Side-chain changes in a minibinder against a bacterial AAA family ATPase

The starting design is an 86-residue helical minibinder that lays its first helix across a bacterial AAA family ATPase. Every structure described here, and every gain, loss or lack of change in binding, is a computational estimate rather than a measurement.

Target sequence: MTTSKNLVVGLVGVCTSGKTTLGTRLKAQGYHVRHIAQEHSFVKDMWQRIAKPDMLIFLDVSYEVSKQRRSMDWTQADYNEQQRRLMHAREHADLHIQTDLLNAEEVEAQALAFLKKAGSETE

Starting binder: GEEEEEEEEGDEEVELADEVSDKFWRIVKKLGLDGNNLNDMAVFLKAMRKWAKEKGEKKMKRIKKIMPRIMNEEHLKLLAKVLAAQ

The two are predicted to dock like this:
């Protein structure tokens, strides 16, 4: 039986993808979560080298939706550059959640379903 | 226990890398820098040092230790040249 404290969950995504909110919710459920700013990194695989998660969840969002969520300057160029820095993480993610049409509860539900399945398989 | 201490140290390292990477992004964007040239790297380094000093000596040492781990080889070469010129 895998406890939530033994599984390190990594969260990545552009600014406004909801990774902070999901992180808080998963931590409240007892999961060990590492929120890492891969989108700001000059190293393509910082998430792997430093955060070293057992499971990686990629939270995705379109530029149009990300702009609606952000209250600060946020340009297409900013979004494109962050997505470029996230390419390695996207390629290696164990779960990819497209959040455009999902609220925080729905995102959490998908993450939890995945994590419960992954925990069962590691027994 | 010992396992919890190691996870907390790893969490702290991740949080530091996150904070430093965020500062990298903000400095580059705010100052309009090109991280691939020597002059811009020198400006970047000065800004990072000022920021790190504001965090206190203990944290400044940790930032200096983690910076090369979140920089690519070309940035490390430029950084080495900047440091040698100072």
């Amino acid at each position: 039986m895998t406890t939530s404290k033994n599984l390190v969950v990594g969260l990545v995504g552009v600014c406004t993808s909801g990774k902070t909110t999901l992180g808080t919710r998963l931590k409240a459920q007892g999961y060990h979560v590492r929120h890492i700013a891969q989108e700001h990194s000059f190293v393509k695989d910082m998430w792997q080298r430093i955060a070293k998660p057992d499971m990686l969840i990629f939270l995705d969002v379109s530029y149009e939706v990300s702009k609606q969520r952000r209250s600060m300057d946020w340009t297409q160029a900013d979004y494109n550059e962050q997505q470029r820095r996230l390419m390695h993480a996207r390629e290696h993610a164990d779960l990819h959640i497209q959040t455009d049409l999902l609220n925080a509860e729905e995102v959490e539900a998908q993450a939890l379903a995945f994590l419960k399945k992954a925990g069962s398989e590691t027994e | 226990g010992e396992e919890e201490e190691e996870e907390e140290e790893g969490d702290e390292e991740v949080e530091l890398a996150d904070e430093v990477s965020d500062k990298f992004w903000r400095i580059v964007k705010k100052l309009g820098l090109d991280g691939n040239n020597l002059n811009d790297m020198a400006v970047f380094l000065k800004a990072m040092r000022k920021w790190a000093k504001e965090k206190g000596e203990k944290k400044m040492k940790r930032i200096k230790k983690i910076m090369p781990r979140i920089m690519n080889e070309e940035h490390l070469k430029l950084l080495a040249k900047v440091l040698a010129a100072q």

Along helix 1, the binder's E7 and D11 meet a target strand bearing H32 and R34, while its V14 and A17 rest against the target's I50. Binder residues D18 through W25 follow a target loop containing A37, H40 and F42, and the binder's K29 pairs with the target's D78. From helices 3 and 4, the binder's I70 and H75 reach the target's M46 and F42, respectively. All mutations are in the binder, and each design is made from and compared with the best one so far, called the template.

Will D11->H with V14->Y let the binder engage the target more strongly? No, predicted binding is far weaker, and the template stays. In helix 1, D11 hydrogen-bonds to the target's H32 and forms a salt bridge with its R34, while V14 nestles among the target's R34, I36, I50 and A51. The variant cannot be placed reliably. Histidine gives up the negative charge and tyrosine may be too bulky, but their effects cannot be separated here.

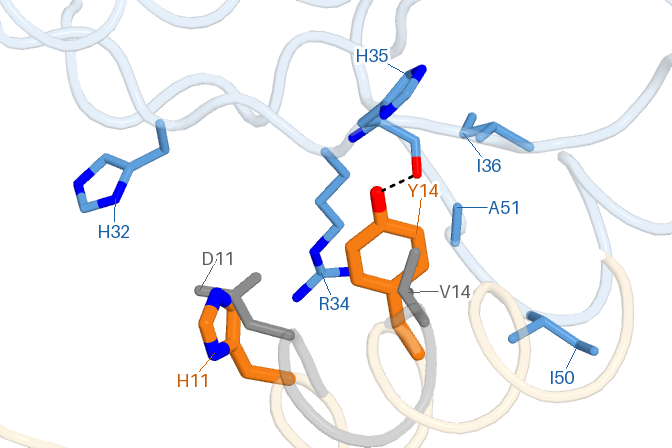
D11->H and V14->Y near target residues H32, R34, I36, I50 and A51, with old side chains gray, new ones orange and target residues blue. These views use one predicted model apiece and draw its polar contacts as dashes; the discussion ignores those that don't recur across predictions.

Does F24->M do anything to binding at all? Yes, it strengthens predicted binding, and this design becomes the template. Both side chains lie against the target's loop residue F42 from helix 1, so the contacts alone do not explain the gain. Flexible methionine may fit against that ring more comfortably than rigid phenylalanine does.

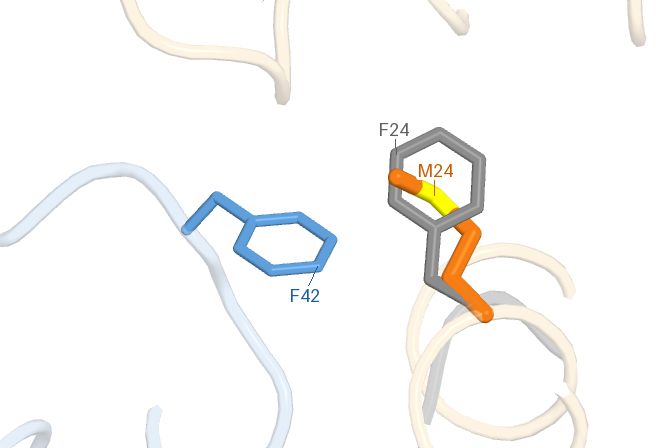
F24->M beside the target's F42.

How does a design with M24->Y and N72->W fare against the template? It is predicted to fare far worse and is dropped. M24 rests on the target's F42, and the binder's loop residue N72 just brushes the target's F42 and V43. With both replaced, no dependable binding arrangement emerges. Large rings may crowd this target loop, though either mutation could be responsible.

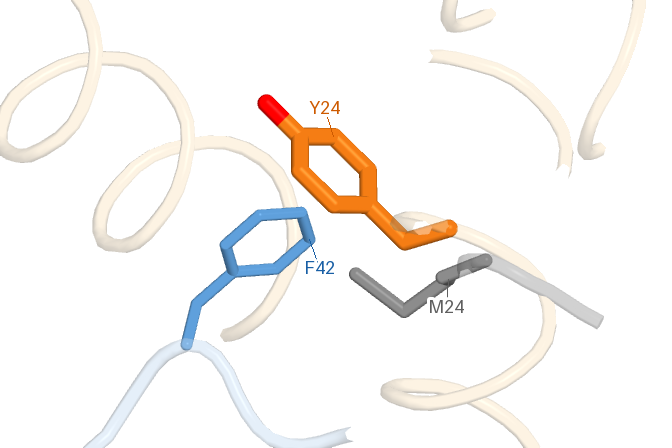
M24->Y beside the target's F42, with the variant laid onto the earlier design's pose.

Could N72->F alone cost the binder some of its grip? Yes, the modelled grip loosens sharply, so N72 stays. Where asparagine skims the target's F42 and V43, phenylalanine leaves the binder's placement uncertain. This loop position probably suits a small polar residue better than an aromatic one, which would also fit the tryptophan result.

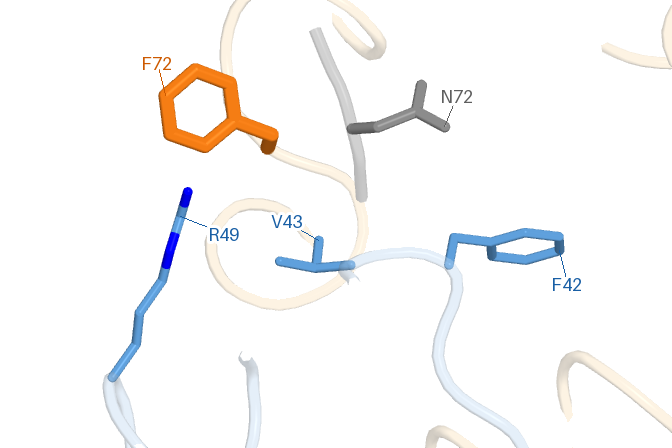
N72->F near the target's F42, V43 and R49, overlaid on the earlier design's pose.

Will D11->E let the binder hold the target more strongly? No, it is predicted to hold less strongly, and D11 stays. Glutamate keeps the hydrogen bond and packing with the target's H32 and the salt bridge with its R34, and even adds packing against R34. These contacts do not account for the loss, but the longer side chain may be harder to hold in place.

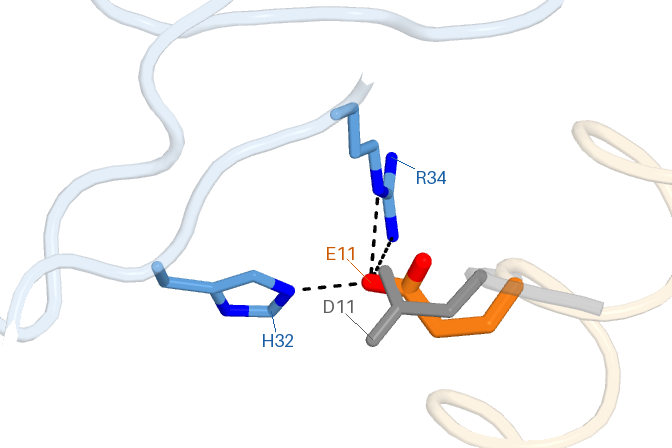
D11->E beside the target's H32 and R34.

Does D11->N make any difference to binding? Yes, it greatly weakens predicted binding and is not kept. Asparagine hydrogen-bonds to the target's R34 but loses the salt bridge and the contacts with its H32. A new contact between the binder's E13 and the target's I50 does not compensate. Taken with glutamate, this suggests that position 11 needs both a negative charge and a short reach.

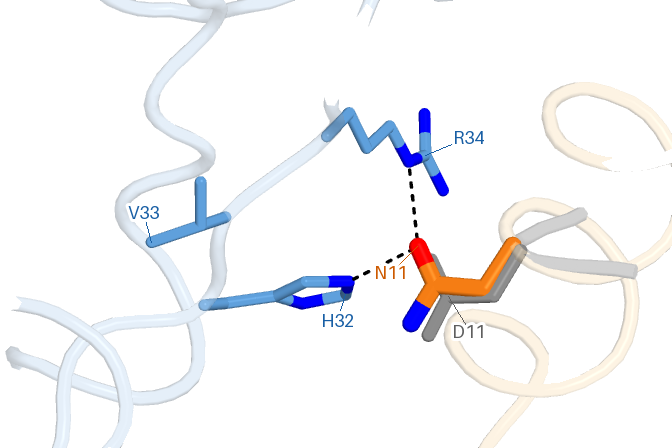
D11->N beside the target's H32, V33 and R34.

How does D11->E combined with W25->A compare with the template? It fares far worse in the prediction and is set aside. W25, in helix 1, spreads across the target's H40, D78, E81, Q82 and R85, a surface alanine cannot cover, and the variant has no trustworthy placement. Since D11->E alone costs less, removing the tryptophan probably adds to the damage.

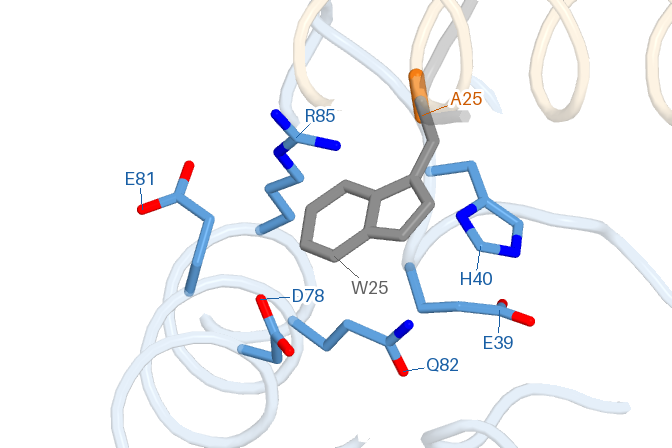
W25->A among the target's H40, D78, E81, Q82 and R85.

Could W25->D loosen the binder's grip? Yes, the predicted grip is far looser, so W25 remains. The ring's broad contact gives way to a complex that cannot be modelled with confidence. Aspartate probably offers too little surface, as alanine would, and its charge may be unwelcome near the target's D78 and E81.

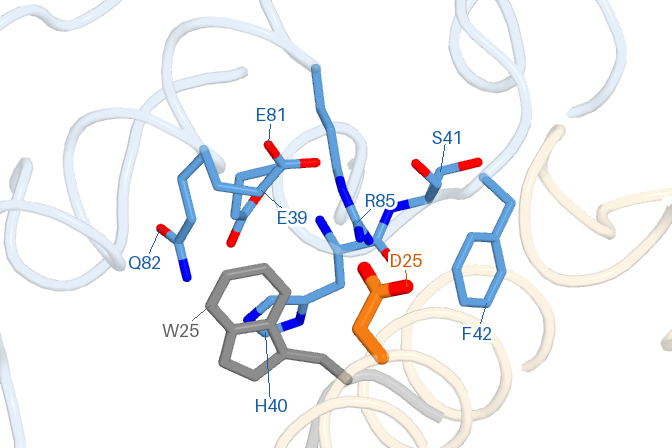
W25->D near the target's H40, E81, Q82 and R85, superimposed on the earlier design's pose.

Will D18->N let the binder engage more strongly? Yes, it is predicted to engage far more strongly, giving a new template. In the middle of helix 1, aspartate touches the target's A37 and hydrogen-bonds to its backbone. Asparagine keeps these contacts, adds a bond to the backbone of the target's H35 and leans on its I36. An amide can both donate and accept hydrogen bonds, which likely suits this exposed backbone. Elsewhere, the binder's E13 and I66 gain contact with the target's I50, and the binder's F44 with the target's F42, while the binder's D22 loses its packing against the target's H40.

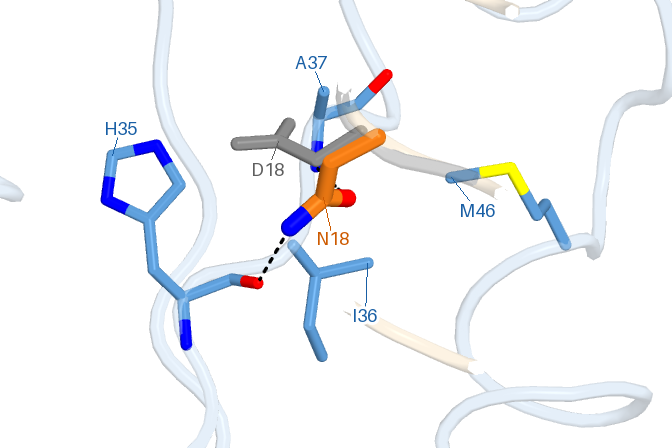
D18->N beside the target's H35, I36, A37 and M46.

Does H75->N affect binding at all? Not really, the computed effect is neutral, and the template stands. This helix 4 position largely lets go of the target's F42, but the binder's V28 and N72 pick up contacts with that residue, and its K29 gains a salt bridge to the target's D73. The changes may offset one another.

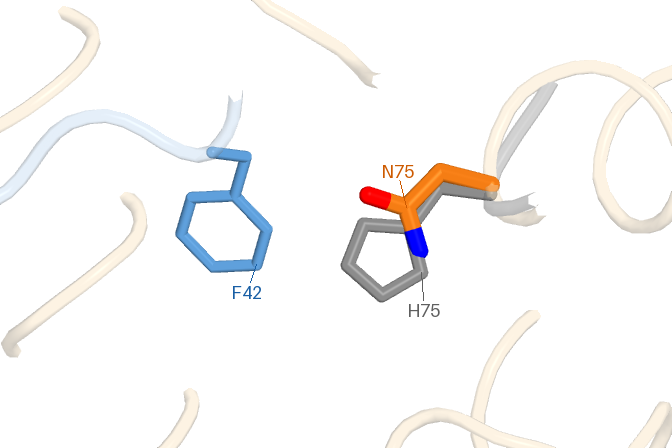
H75->N beside the target's F42.

How does the M71->W design fare? It is predicted to fare worse, so M71 stays. At this binder loop position, either side chain only grazes the target's F42 and V43, so the added bulk buys no packing. The binder's K29 gains a salt bridge to the target's D73, but the binder's F44 loses contact with the target's F42, which may contribute to the decline.

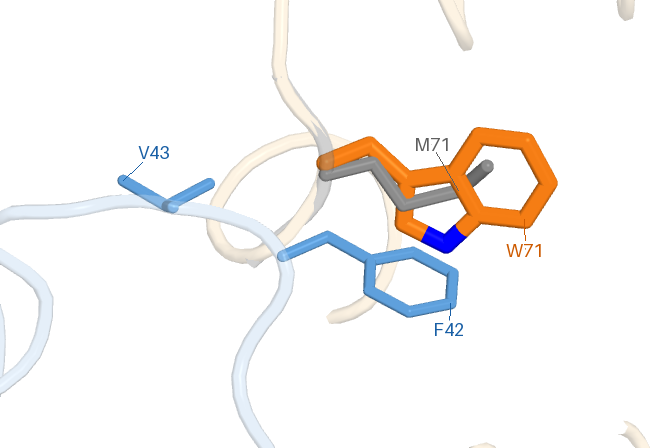
M71->W near the target's F42 and V43.

Could D22->F with G35->L cost the binder some grip? No, the predicted grip tightens, and both enter the template. In helix 1, F22 trades a hydrogen bond to the target's H40 for packing against it. In a binder loop, L35 reaches the target's F42, where glycine has no lasting contact. The binder's V28 and N72 also engage F42, although its A17 slips off the target's I50 and its W25 off the target's D78 and E81. Better coverage of the target loop's rings may explain the gain, but neither mutation can be credited alone.

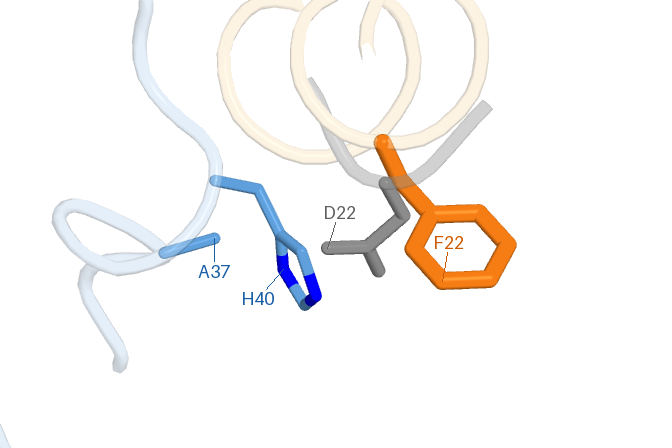
D22->F beside the target's A37 and H40.

Will K29->H make the binder engage more strongly? No, it is expected to engage about as strongly, and K29 stays. Lysine in helix 1 forms a salt bridge with the target's D78, which histidine scarcely reaches. That bridge seems to contribute little, as is common for charge pairs exposed to water.

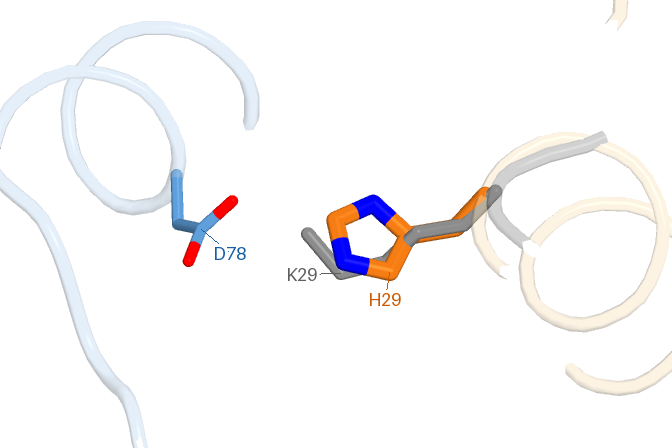
K29->H near the target's D78.

Does E3->Y do anything to binding? Not really, it is neutral in the prediction and is not adopted. Near the start of helix 1, neither side chain keeps contact with the target, so the new ring probably has nothing to hold.

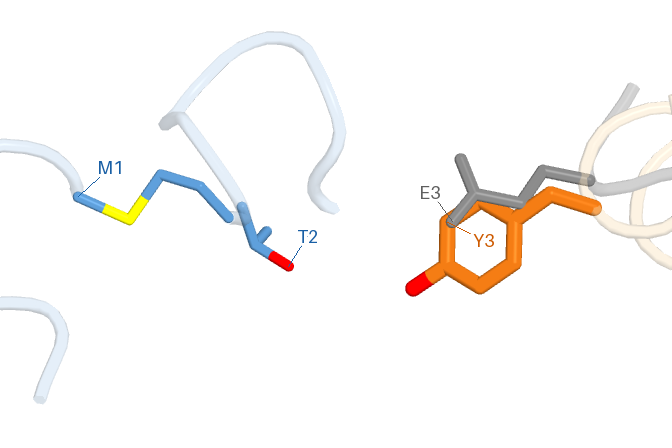
E3->Y with the target's M1 and T2.

How does S21->T with F22->R fare against the template? It is predicted to fare about equally, and the template is unchanged. In helix 1, threonine keeps serine's contact with the target's H40 and adds the target's S41 and M46. Arginine lies against the target's A37 instead of H40, and the binder's E13 leaves the target's I50. Gains and losses may cancel, or both mutations may matter little.

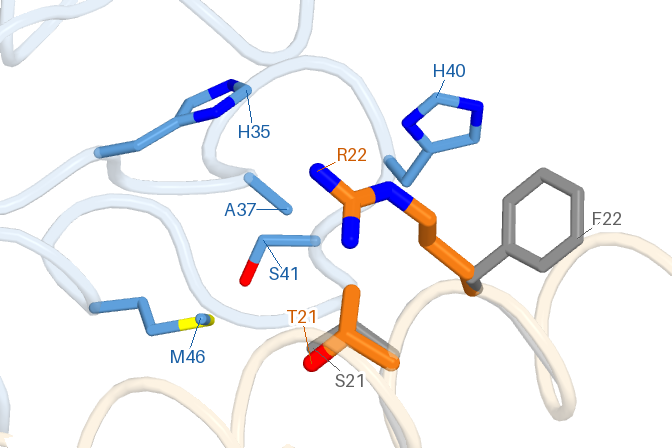
S21->T and F22->R near the target's A37, H40, S41 and M46.

Could E3->F with A17->F weaken the binder's hold? Yes, the modelled hold is far weaker, and neither is kept. Position 3 still makes no lasting contact. Further along helix 1, alanine only brushes the target's M46 and I50, whereas F17 presses on both and on the target's A37 and S41. The binder's H75 gains contact with the target's F42, but the binder's V28 and N72 lose theirs, and its R69 leaves the target's I50. Since tyrosine is tolerated at position 3, F17 is the likelier cause, perhaps acting as a wedge.

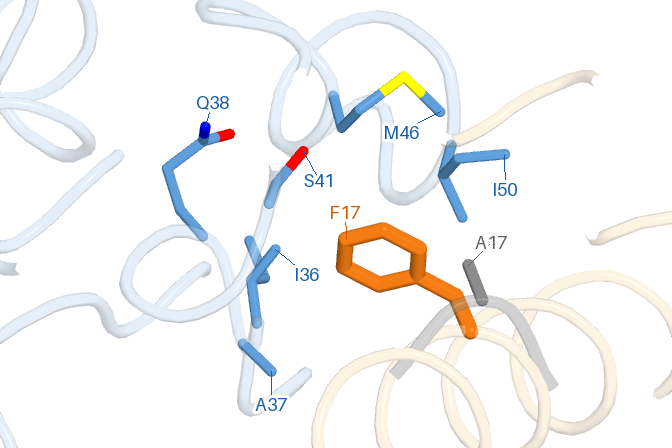
A17->F among the target's A37, S41, M46 and I50.

Will E7->H with N18->Y let the binder engage more strongly? No, predicted binding is far weaker, and the template stays. Early in helix 1, H7 preserves glutamate's contacts with the target's H32 and R34, adding a hydrogen bond to H32 and packing against the target's V8. Y18 still touches the target's A37 but loses its I36 and the bonds to the H35 and A37 backbone. The binder's S21 also shifts from the target's H40 to M46. Losing the amide is the likely cause, although the pair does not isolate it.

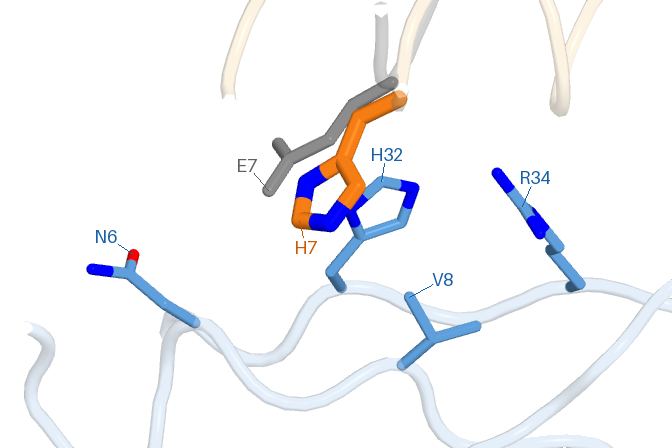
E7->H near the target's N6, V8, H32 and R34.

The best design overall carries D18->N, D22->F, F24->M and G35->L. It is predicted to bind far better than the start, with a confidently modelled interface.

Final binder: GEEEEEEEEGDEEVELANEVSFKMWRIVKKLGLDLNNLNDMAVFLKAMRKWAKEKGEKKMKRIKKIMPRIMNEEHLKLLAKVLAAQ

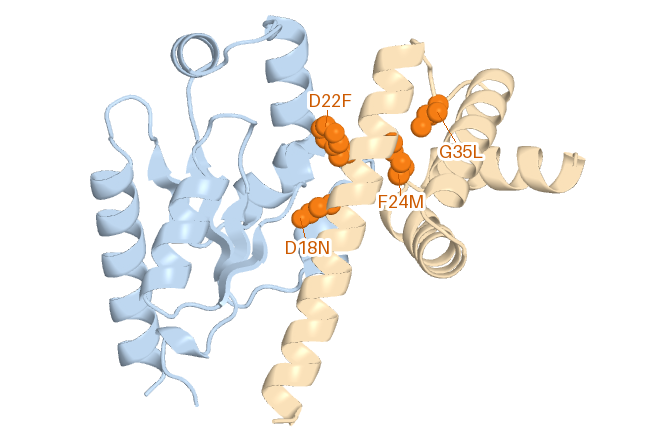
The final complex, with the target pale blue, the binder pale orange and side chains that differ from the start as orange spheres.

The predictions favor an interface carried by helix 1: a short, acidic aspartate at position 11 for the target's H32 and R34, asparagine at 18 for the target backbone at H35 and A37, and a broad tryptophan at 25 against the target's H40. Around the target's H40 and F42, they favor methionine at binder position 24, with phenylalanine at 22 and leucine at 35 as a pair. Binder positions 3, 29 and 75 tolerate the changes tried. The predictions discourage lengthening or neutralizing the binder's D11, shrinking its W25, and placing large rings at its loop positions 71 and 72. On the less direct evidence of paired mutations, they also favor keeping aromatic bulk out of binder positions 14, 17 and 18.